Mutations in a minibinder against a Thorarchaeota N-acetyltransferase domain

The target was an N-acetyltransferase domain-containing protein from Candidatus Thorarchaeota.

Target sequence: MIRRVQLNDIDDIMVIERQSFPIPWEYSIFLNICLHCGEKTSSKSKALFMDVMEKNGRVIGYAVWELDSSKSRGHILNLAIQQDERRRGNGRILLTHVINHLRSNGIRLCRLEVRESNIPARALYEGYGFIVSSKISEYYFDEDAIVYTLYL

Starting binder sequence: MRTDEEVEEIVKELQEELKRLRELPPGSPDFVALQREIDDKIFSVMPDAEGDNAEAVSQLLRELLTR

Predicted complex (target, then binder):
């Protein structure tokens, strides 16, 4: 089941974050996103969203994304699945959830960055239909980023 | 509610703070403290940012969240 994040999910999210990324986001980042997550104000074109994938009462994955309705663009900022739940299609399910949300809001393209060495994430995005659109030198502390684009 | 000029000044401050952050060892106490200060400031200014400022704040957030 995929649902909007709640404050009491952040501890489970932090466990997944630390096992998934070499330089994990800090707790305060997830807290701030959770507190500011959701609907755009009538005067703003941008919004942040964070949803969790729940299985058997436990958080097993999460996604964070931004949409910009004025530019018809989406940006995936984070997507992770608990180590034990990987290679079971859960990444594709969570990604589909994000893409469906972007489409329902009239978004025409989605972008993301991933470490060049993150072969599993790259395979997920390429298999979904994302294409390499550029490479950013030393975007990460110690590594280049591959920029992926999906046209919706 | 901040004016466009006030938001623009905060954006300039954030840009300089992010440059300093990139010079610190990731995960060090100084890095963590500065990162928390930056993320709190970004989220504080985000509701007030419009037009070019909103794009700049969005870019700063993406840059902060790079890992």
């Amino acid at each position: 089941m995929i649902r909007r994040v709640q404050l009491n999910d952040i501890d489970d999210i932090m466990v997944i974050e630390r096992q998934s990324f070499p330089i994990p986001w800090e707790y305060s980042i997830f807290l701030n996103i959770c507190l500011h997550c959701g609907e755009k104000t009538s005067s703003k074109s941008k919004a942040l969203f964070m949803d969790v994938m729940e299985k058997n009462g436990r958080v097993i994955g999460y996604a964070v994304w931004e949409l910009d309705s004025s530019k018809s663009r989406g940006h995936i900022l984070n997507l992770a699945i608990q180590q034990d739940e990987r290679r079971r299609g859960n990444g594709r399910i969570l990604l589909t959830h994000v893409i469906n949300h972007l489409r329902s809001n009239g978004i025409r393209l989605c972008r993301l960055e991933v470490r060049e060495s993150n072969i599993p994430a790259r395979a997920l995005y390429e298999g979904y239909g994302f294409i390499v659109s550029s490479k950013i030198s030393e975007y990460y502390f110690d590594e280049d980023a591959i920029v992926y684009t999906l046209y919706l | 509610m901040r004016t466009d000029e006030e938001v623009e000044e905060i954006v300039k401050e954030l840009q300089e703070e992010l440059k300093r952050l990139r010079e610190l060892p990731p995960g060090s106490p100084d890095f963590v403290a500065l990162q928390r200060e930056i993320d709190d400031k970004i989220f504080s200014v985000m509701p007030d940012a419009e037009g070019d400022n909103a794009e700049a704040v969005s870019q700063l957030l993406r840059e902060l969240l790079t890992r």

All structures and binding effects described here are computational predictions, not measurements.

1. Grafting D39M and E50W onto the starting design loosened its predicted grip. In helix 2, D39 had hydrogen-bonded to target S28 and N32, whereas methionine only rested against target I29 and N32. The binder's D40 also lost its bond to N32. Loop residue W50 reached target S42 and S43, but this apparently did not offset the missing polar contacts.

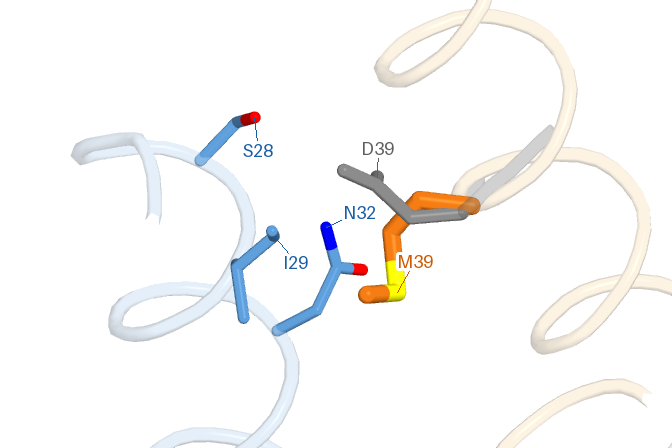
D39M beside target S28, I29 and N32, with the old side chain gray, the new one orange and target residues blue. Only one of the repeated predictions is pictured each time, with dashes for its possible hydrogen bonds; the text follows the consensus of the predictions, so the two can differ.

2. Predicted binding with D40N and R62H improved, and this variant became the parent. N40 kept the hydrogen bond to target N32 while removing a negative charge next to binder D39. In helix 3, H62 replaced a salt bridge to target E66 with a hydrogen bond and gave up contact with target H75 and L77. Either mutation could have supplied the gain.

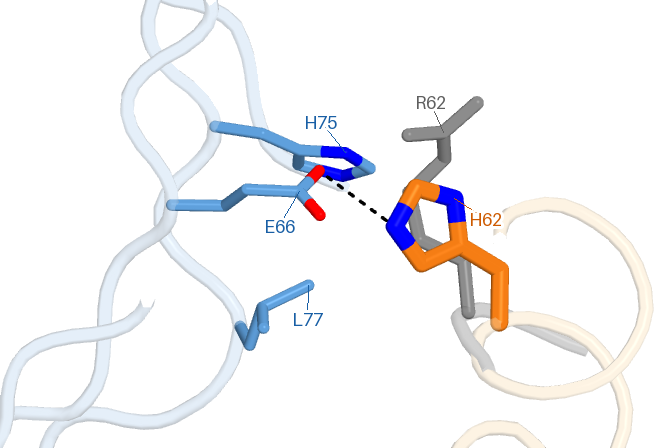
R62H with target E66, H75 and L77.

3. Swapped into the parent, V32G and F43M severely impaired modelled binding, and no reliable bound structure emerged. V32 had touched target E26, while F43 had lain against target N32, I33, H36 and L48. Glycine can destabilize a helix and methionine lacks a broad, rigid ring, so both were plausible causes.

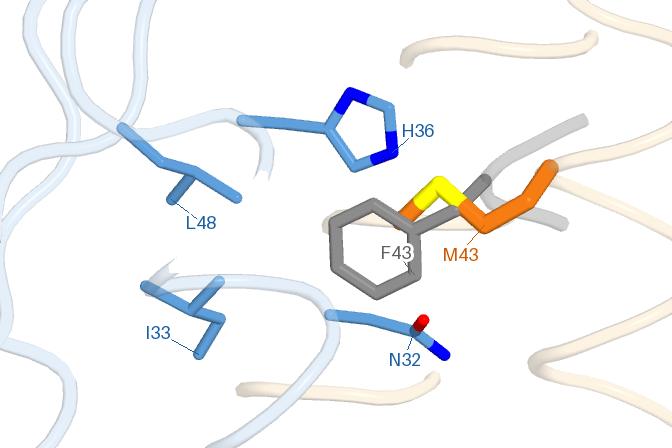
F43M with target N32, I33, H36 and L48.

4. With R22Y and E50Q installed, the variant was predicted to be an inferior binder. Y22, in helix 1, made fuller contact with target F141 than arginine had, and position 50 had no lasting contact before or after. Binder H62 and L65 also gained packing, so the contacts did not explain the decline.

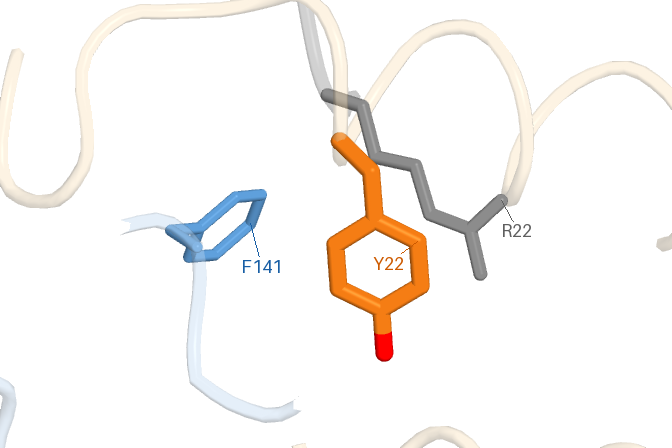
R22Y with target F141.

5. The parent was changed by R22K and A49E, and a large predicted impairment followed. K22 settled against target F141, while loop residue E49 only grazed target S43 and K44. No lost contact accounted for so large an effect.

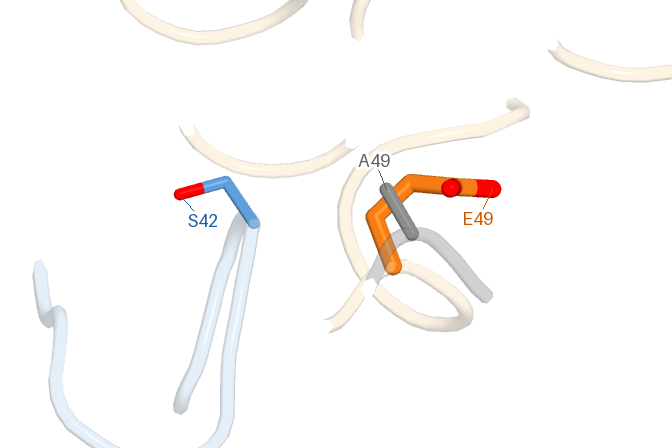
A49E with target S42.

6. For computed binding, E50M with L65M was detrimental. M50 gained contact with target S42. In helix 3, M65 kept leucine's backbone hydrogen bond to target W25 and its packing with W25 and I29, and also reached target I33. The added contacts left the result unexplained, although a more flexible side chain at 65 may have carried a cost.

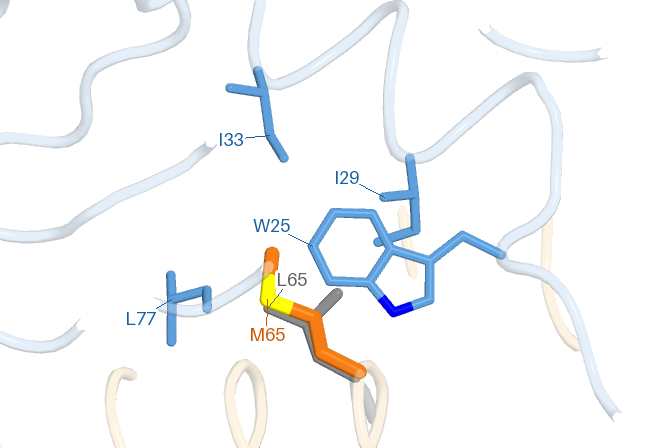
L65M with target W25, I29, I33 and L77.

7. Grafting V32A and R36Q onto the parent left its predicted grip about the same, and neither was kept. In helix 2, alanine withdrew from target E26 while glutamine sat closer to target S28. The binder's R67 gained a salt bridge to target E17. Valine therefore seemed dispensable at 32, at least alongside Q36.

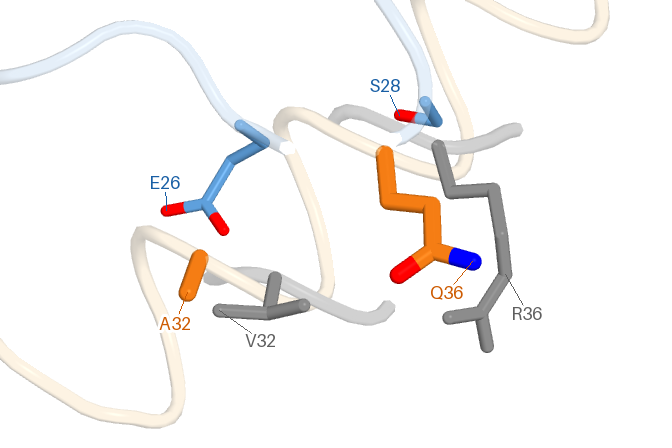
R36Q and V32A with target E26 and S28.

8. Modelled binding with M46H and R67F worsened. H46 touched target T41 as methionine had. At the C-terminus, R67 had rested on target F141, but phenylalanine only brushed it and target I23, R115 and Y140. Binder S58 also lost its hydrogen bond to target K46. The new ring apparently found no snug site.

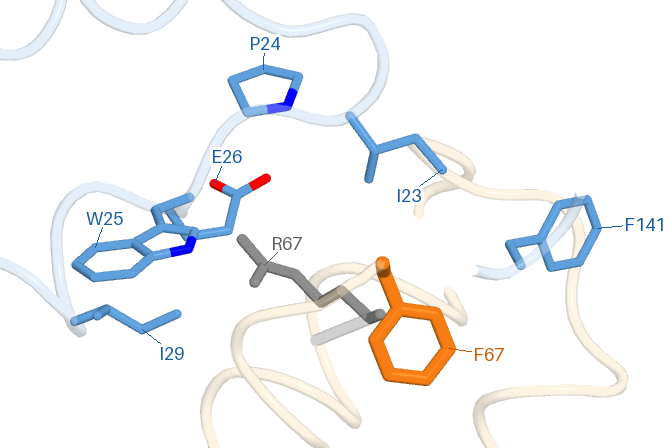
R67F with target I23, P24, W25, E26, I29 and F141.

9. Introduced into the parent, E55N and S58E greatly impaired predicted binding. In helix 3, E55 had formed salt bridges with target K46 and K71, despite lying near target D68, and asparagine lost them. E58 bridged to K46 and hydrogen-bonded to target T41 and S43, but binder D39 lost its bond to target N32. Moving the acid along the helix may have shifted the binder unfavorably.

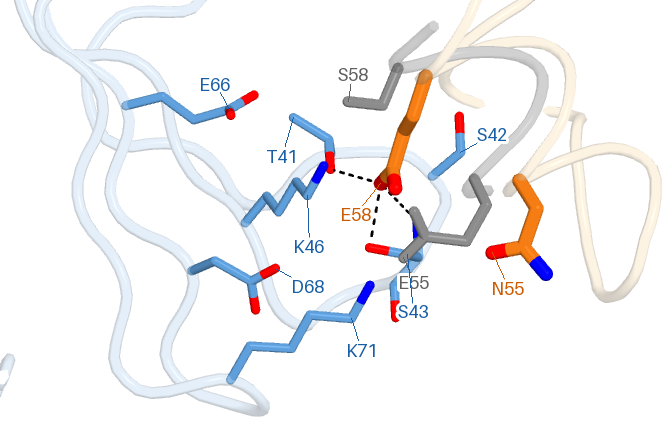
S58E and E55N with target T41, S42, S43, K46, E66, D68 and K71.

10. With D39S and L61F installed, the variant was a superior binder in the predictions and became the new parent. The small serine kept the hydrogen bonds to target S28 and N32 and added one to the S28 backbone. In helix 3, L61 had scarcely reached target L48, whereas F61 lay against both L48 and I33. Closer polar pairing and fuller hydrophobic coverage could each have helped.

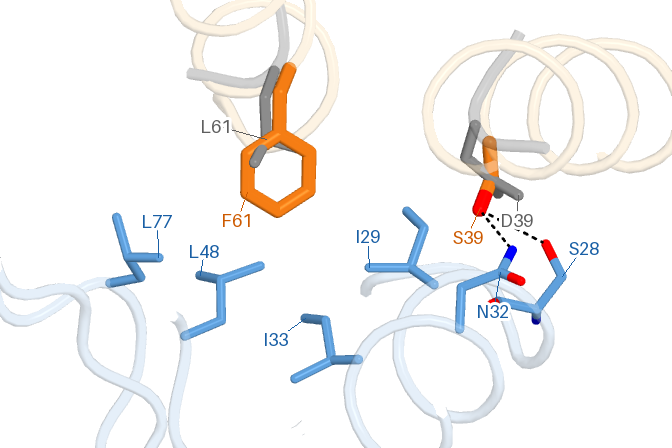
D39S and L61F with target S28, I29, N32, I33, L48 and L77.

11. The parent was changed by F43Q and L65Y. The predicted result was a severe impairment, with no dependable placement on the target. F43 had covered target I33 and L48, and L65 had met target W25, I29 and L77. Both mutations put polar groups into largely hydrophobic sites, which probably disrupted them.

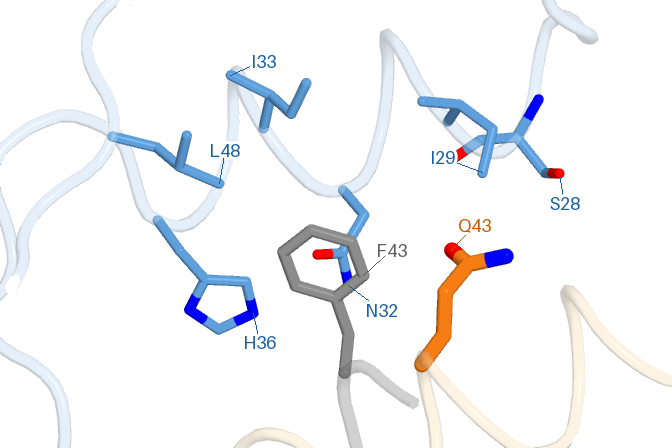
F43Q with target S28, I29, N32, I33, H36 and L48.

12. As far as modelled binding went, F31L with L65F was strongly detrimental. In helix 2, L31 lost phenylalanine's contact with target I23. F65 added target I33 but lost the backbone hydrogen bond to target W25. Nearby, binder T66 left target Y140 and R67 lost its backbone bond to target R115, suggesting that the larger ring displaced the binder's tail.

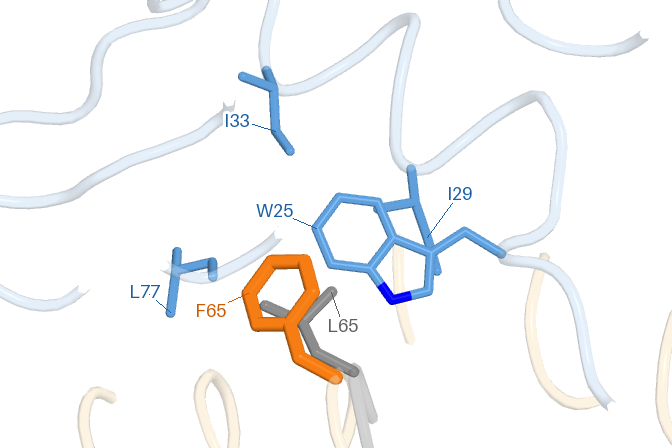
L65F with target W25, I29, I33 and L77.

13. Grafting Q15R and S28G onto the parent left its computed grip essentially unchanged, and the parent was retained. Neither binder position, in helix 1 and the following loop, made lasting contact with the target before or after.

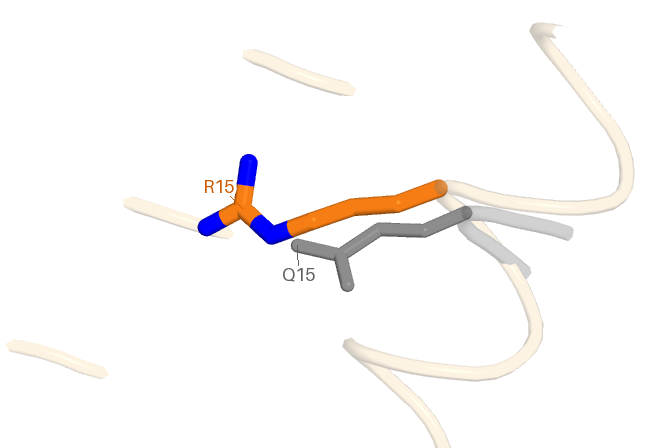
Q15R, with no target residue close enough to be drawn.

14. Predicted binding with F31W and T66I held, and neither was adopted. W31 met target I23 as phenylalanine had, and I66, in the tail, lay against target Y139 and Y140 as threonine had. An aromatic ring at 31 and a β-branched side chain at 66 seemed sufficient to preserve these contacts.

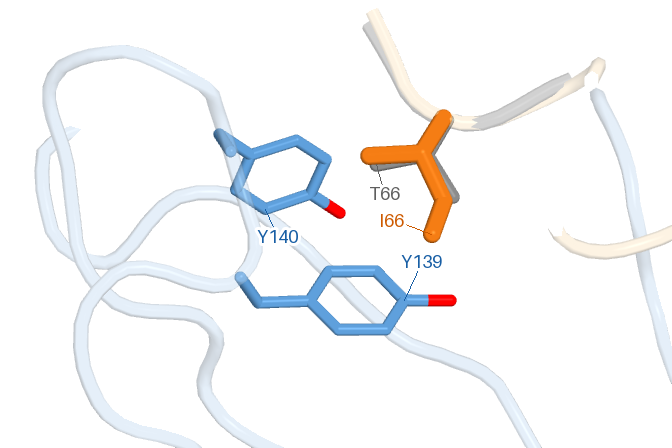
T66I with target Y139 and Y140.

15. Swapped into the parent, S39M and L65F sharply impaired computed binding. Methionine again removed the hydrogen bonds to target S28 and N32. F65 kept its backbone bond to target W25 this time, but took up contact with target I33 while binder F61 lost it, and binder L64 left target I29. The two rings may have crowded one another.

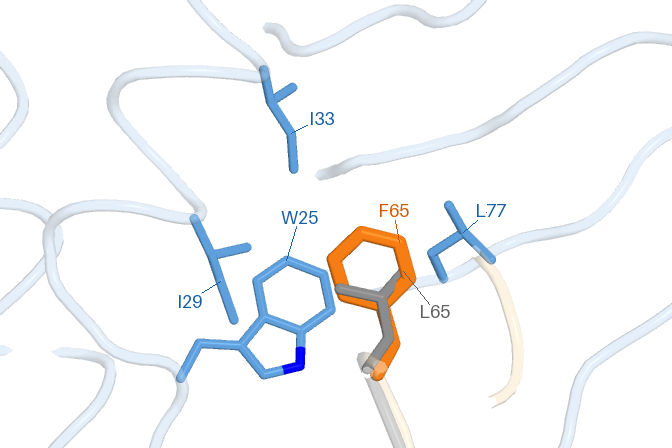
L65F with target W25, I29, I33 and L77.

16. With S39E and N40E installed, the variant was expected to be a far inferior binder. E39 still hydrogen-bonded to target S28 and N32, but E40 lost its bond to N32. Binder F31 left target I23, and F43 left target I33. Adjacent long, acidic side chains probably fitted this close approach poorly.

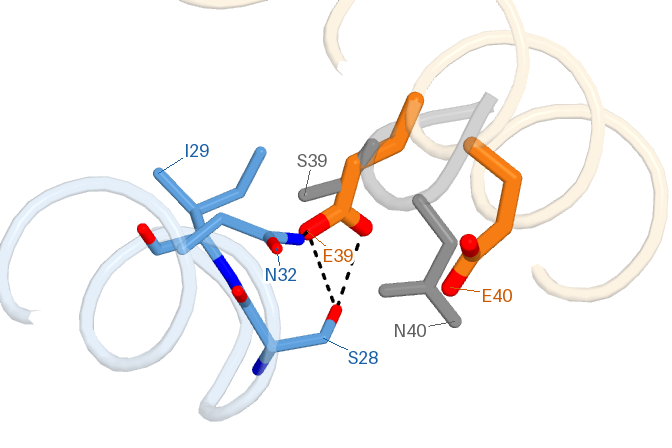
S39E and N40E with target S28, I29 and N32.

17. The parent was changed by S44D and H62R, and predicted binding suffered. Position 44, in helix 2, stayed clear of the target. R62 restored the salt bridge to target E66 and the contacts with target H75 and L77, but binder S58 lost its bond to target K46. Together with variant 2, this suggested a preference for histidine, although neither variant isolated it.

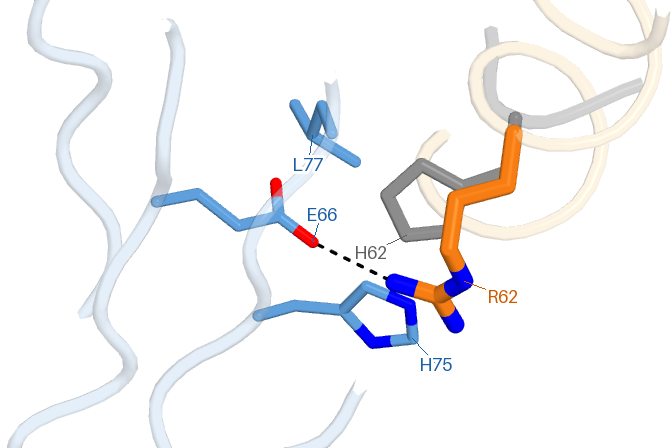
H62R with target E66, H75 and L77.

18. In the predictions, R22M with N40S was strongly detrimental. M22 lost arginine's faint contact with target F141, and S40 was apparently too short to keep the hydrogen bond to target N32. Binder F31 and T66 also lost contact with target I23 and Y140, respectively.

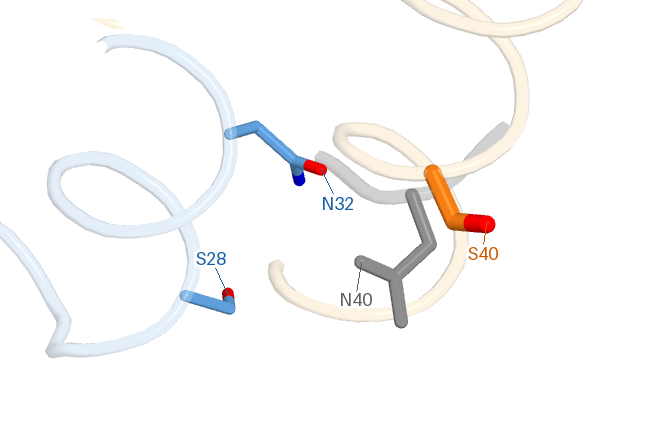
N40S with target S28 and N32.

19. Grafting E9Q and N53R onto the parent left its predicted grip much as before, so neither was retained. These positions, in helices 1 and 3, had no persistent target contact with either side chain.

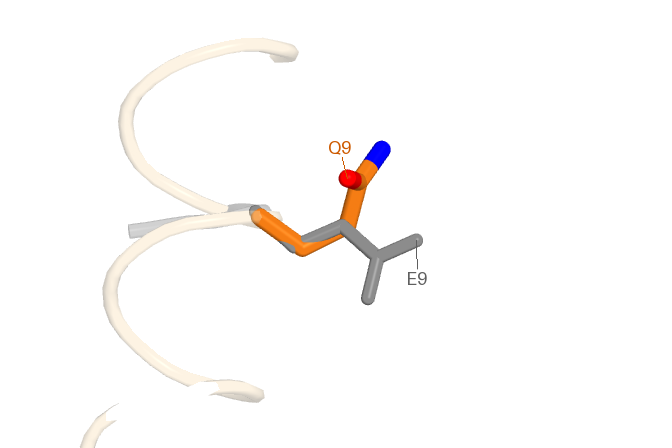
E9Q, with no target residue close enough to be drawn.

The best design was variant 10, which carried D39S, D40N, L61F and R62H. It had a confidently modelled interface and was predicted to bind far better than the starting design.

Final binder sequence: MRTDEEVEEIVKELQEELKRLRELPPGSPDFVALQREISNKIFSVMPDAEGDNAEAVSQLFHELLTR

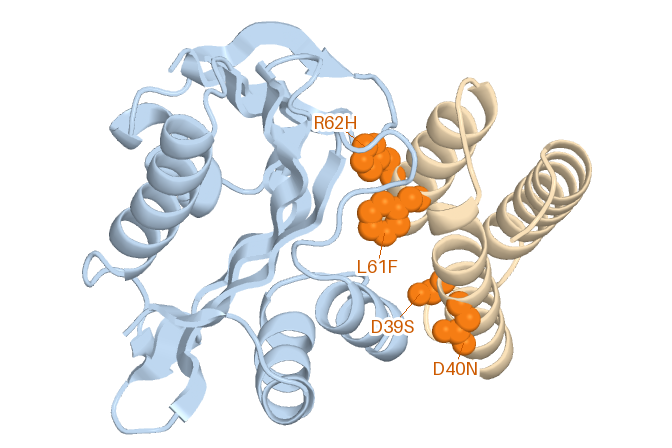
The final complex, with the target pale blue, the binder pale orange and side chains that differ from the start shown as orange spheres.

Because mutations came in pairs, the preferences at single positions remained inferences. The predictions favored a hydrophobic center, with binder F43 and F61 over target I33 and L48, and L65 against target W25, I29 and L77. Every variant replacing F43 or L65 fared worse, and aromatic residues at 65 accompanied large predicted losses.

Around this center, the predictions favored compact, neutral hydrogen-bonding side chains: binder S39 for target S28 and N32, N40 for N32, S58 for K46 and H62 for E66. They also favored keeping the acid at binder position 55 opposite target K46. At the edge, an aromatic residue at 31 covered target I23, and threonine or isoleucine at 66 met target Y139 and Y140. The binder's R67 formed a salt bridge with target E17 and hydrogen bonds with target N78 and R115.

The predictions argued against long side chains at binder position 39 and against glutamate or serine at 40. Variants replacing R22 or E50 also consistently fared worse, for reasons their sparse contacts did not reveal. Extra contacts alone did not ensure better predicted binding, especially when existing hydrogen bonds or packing were lost.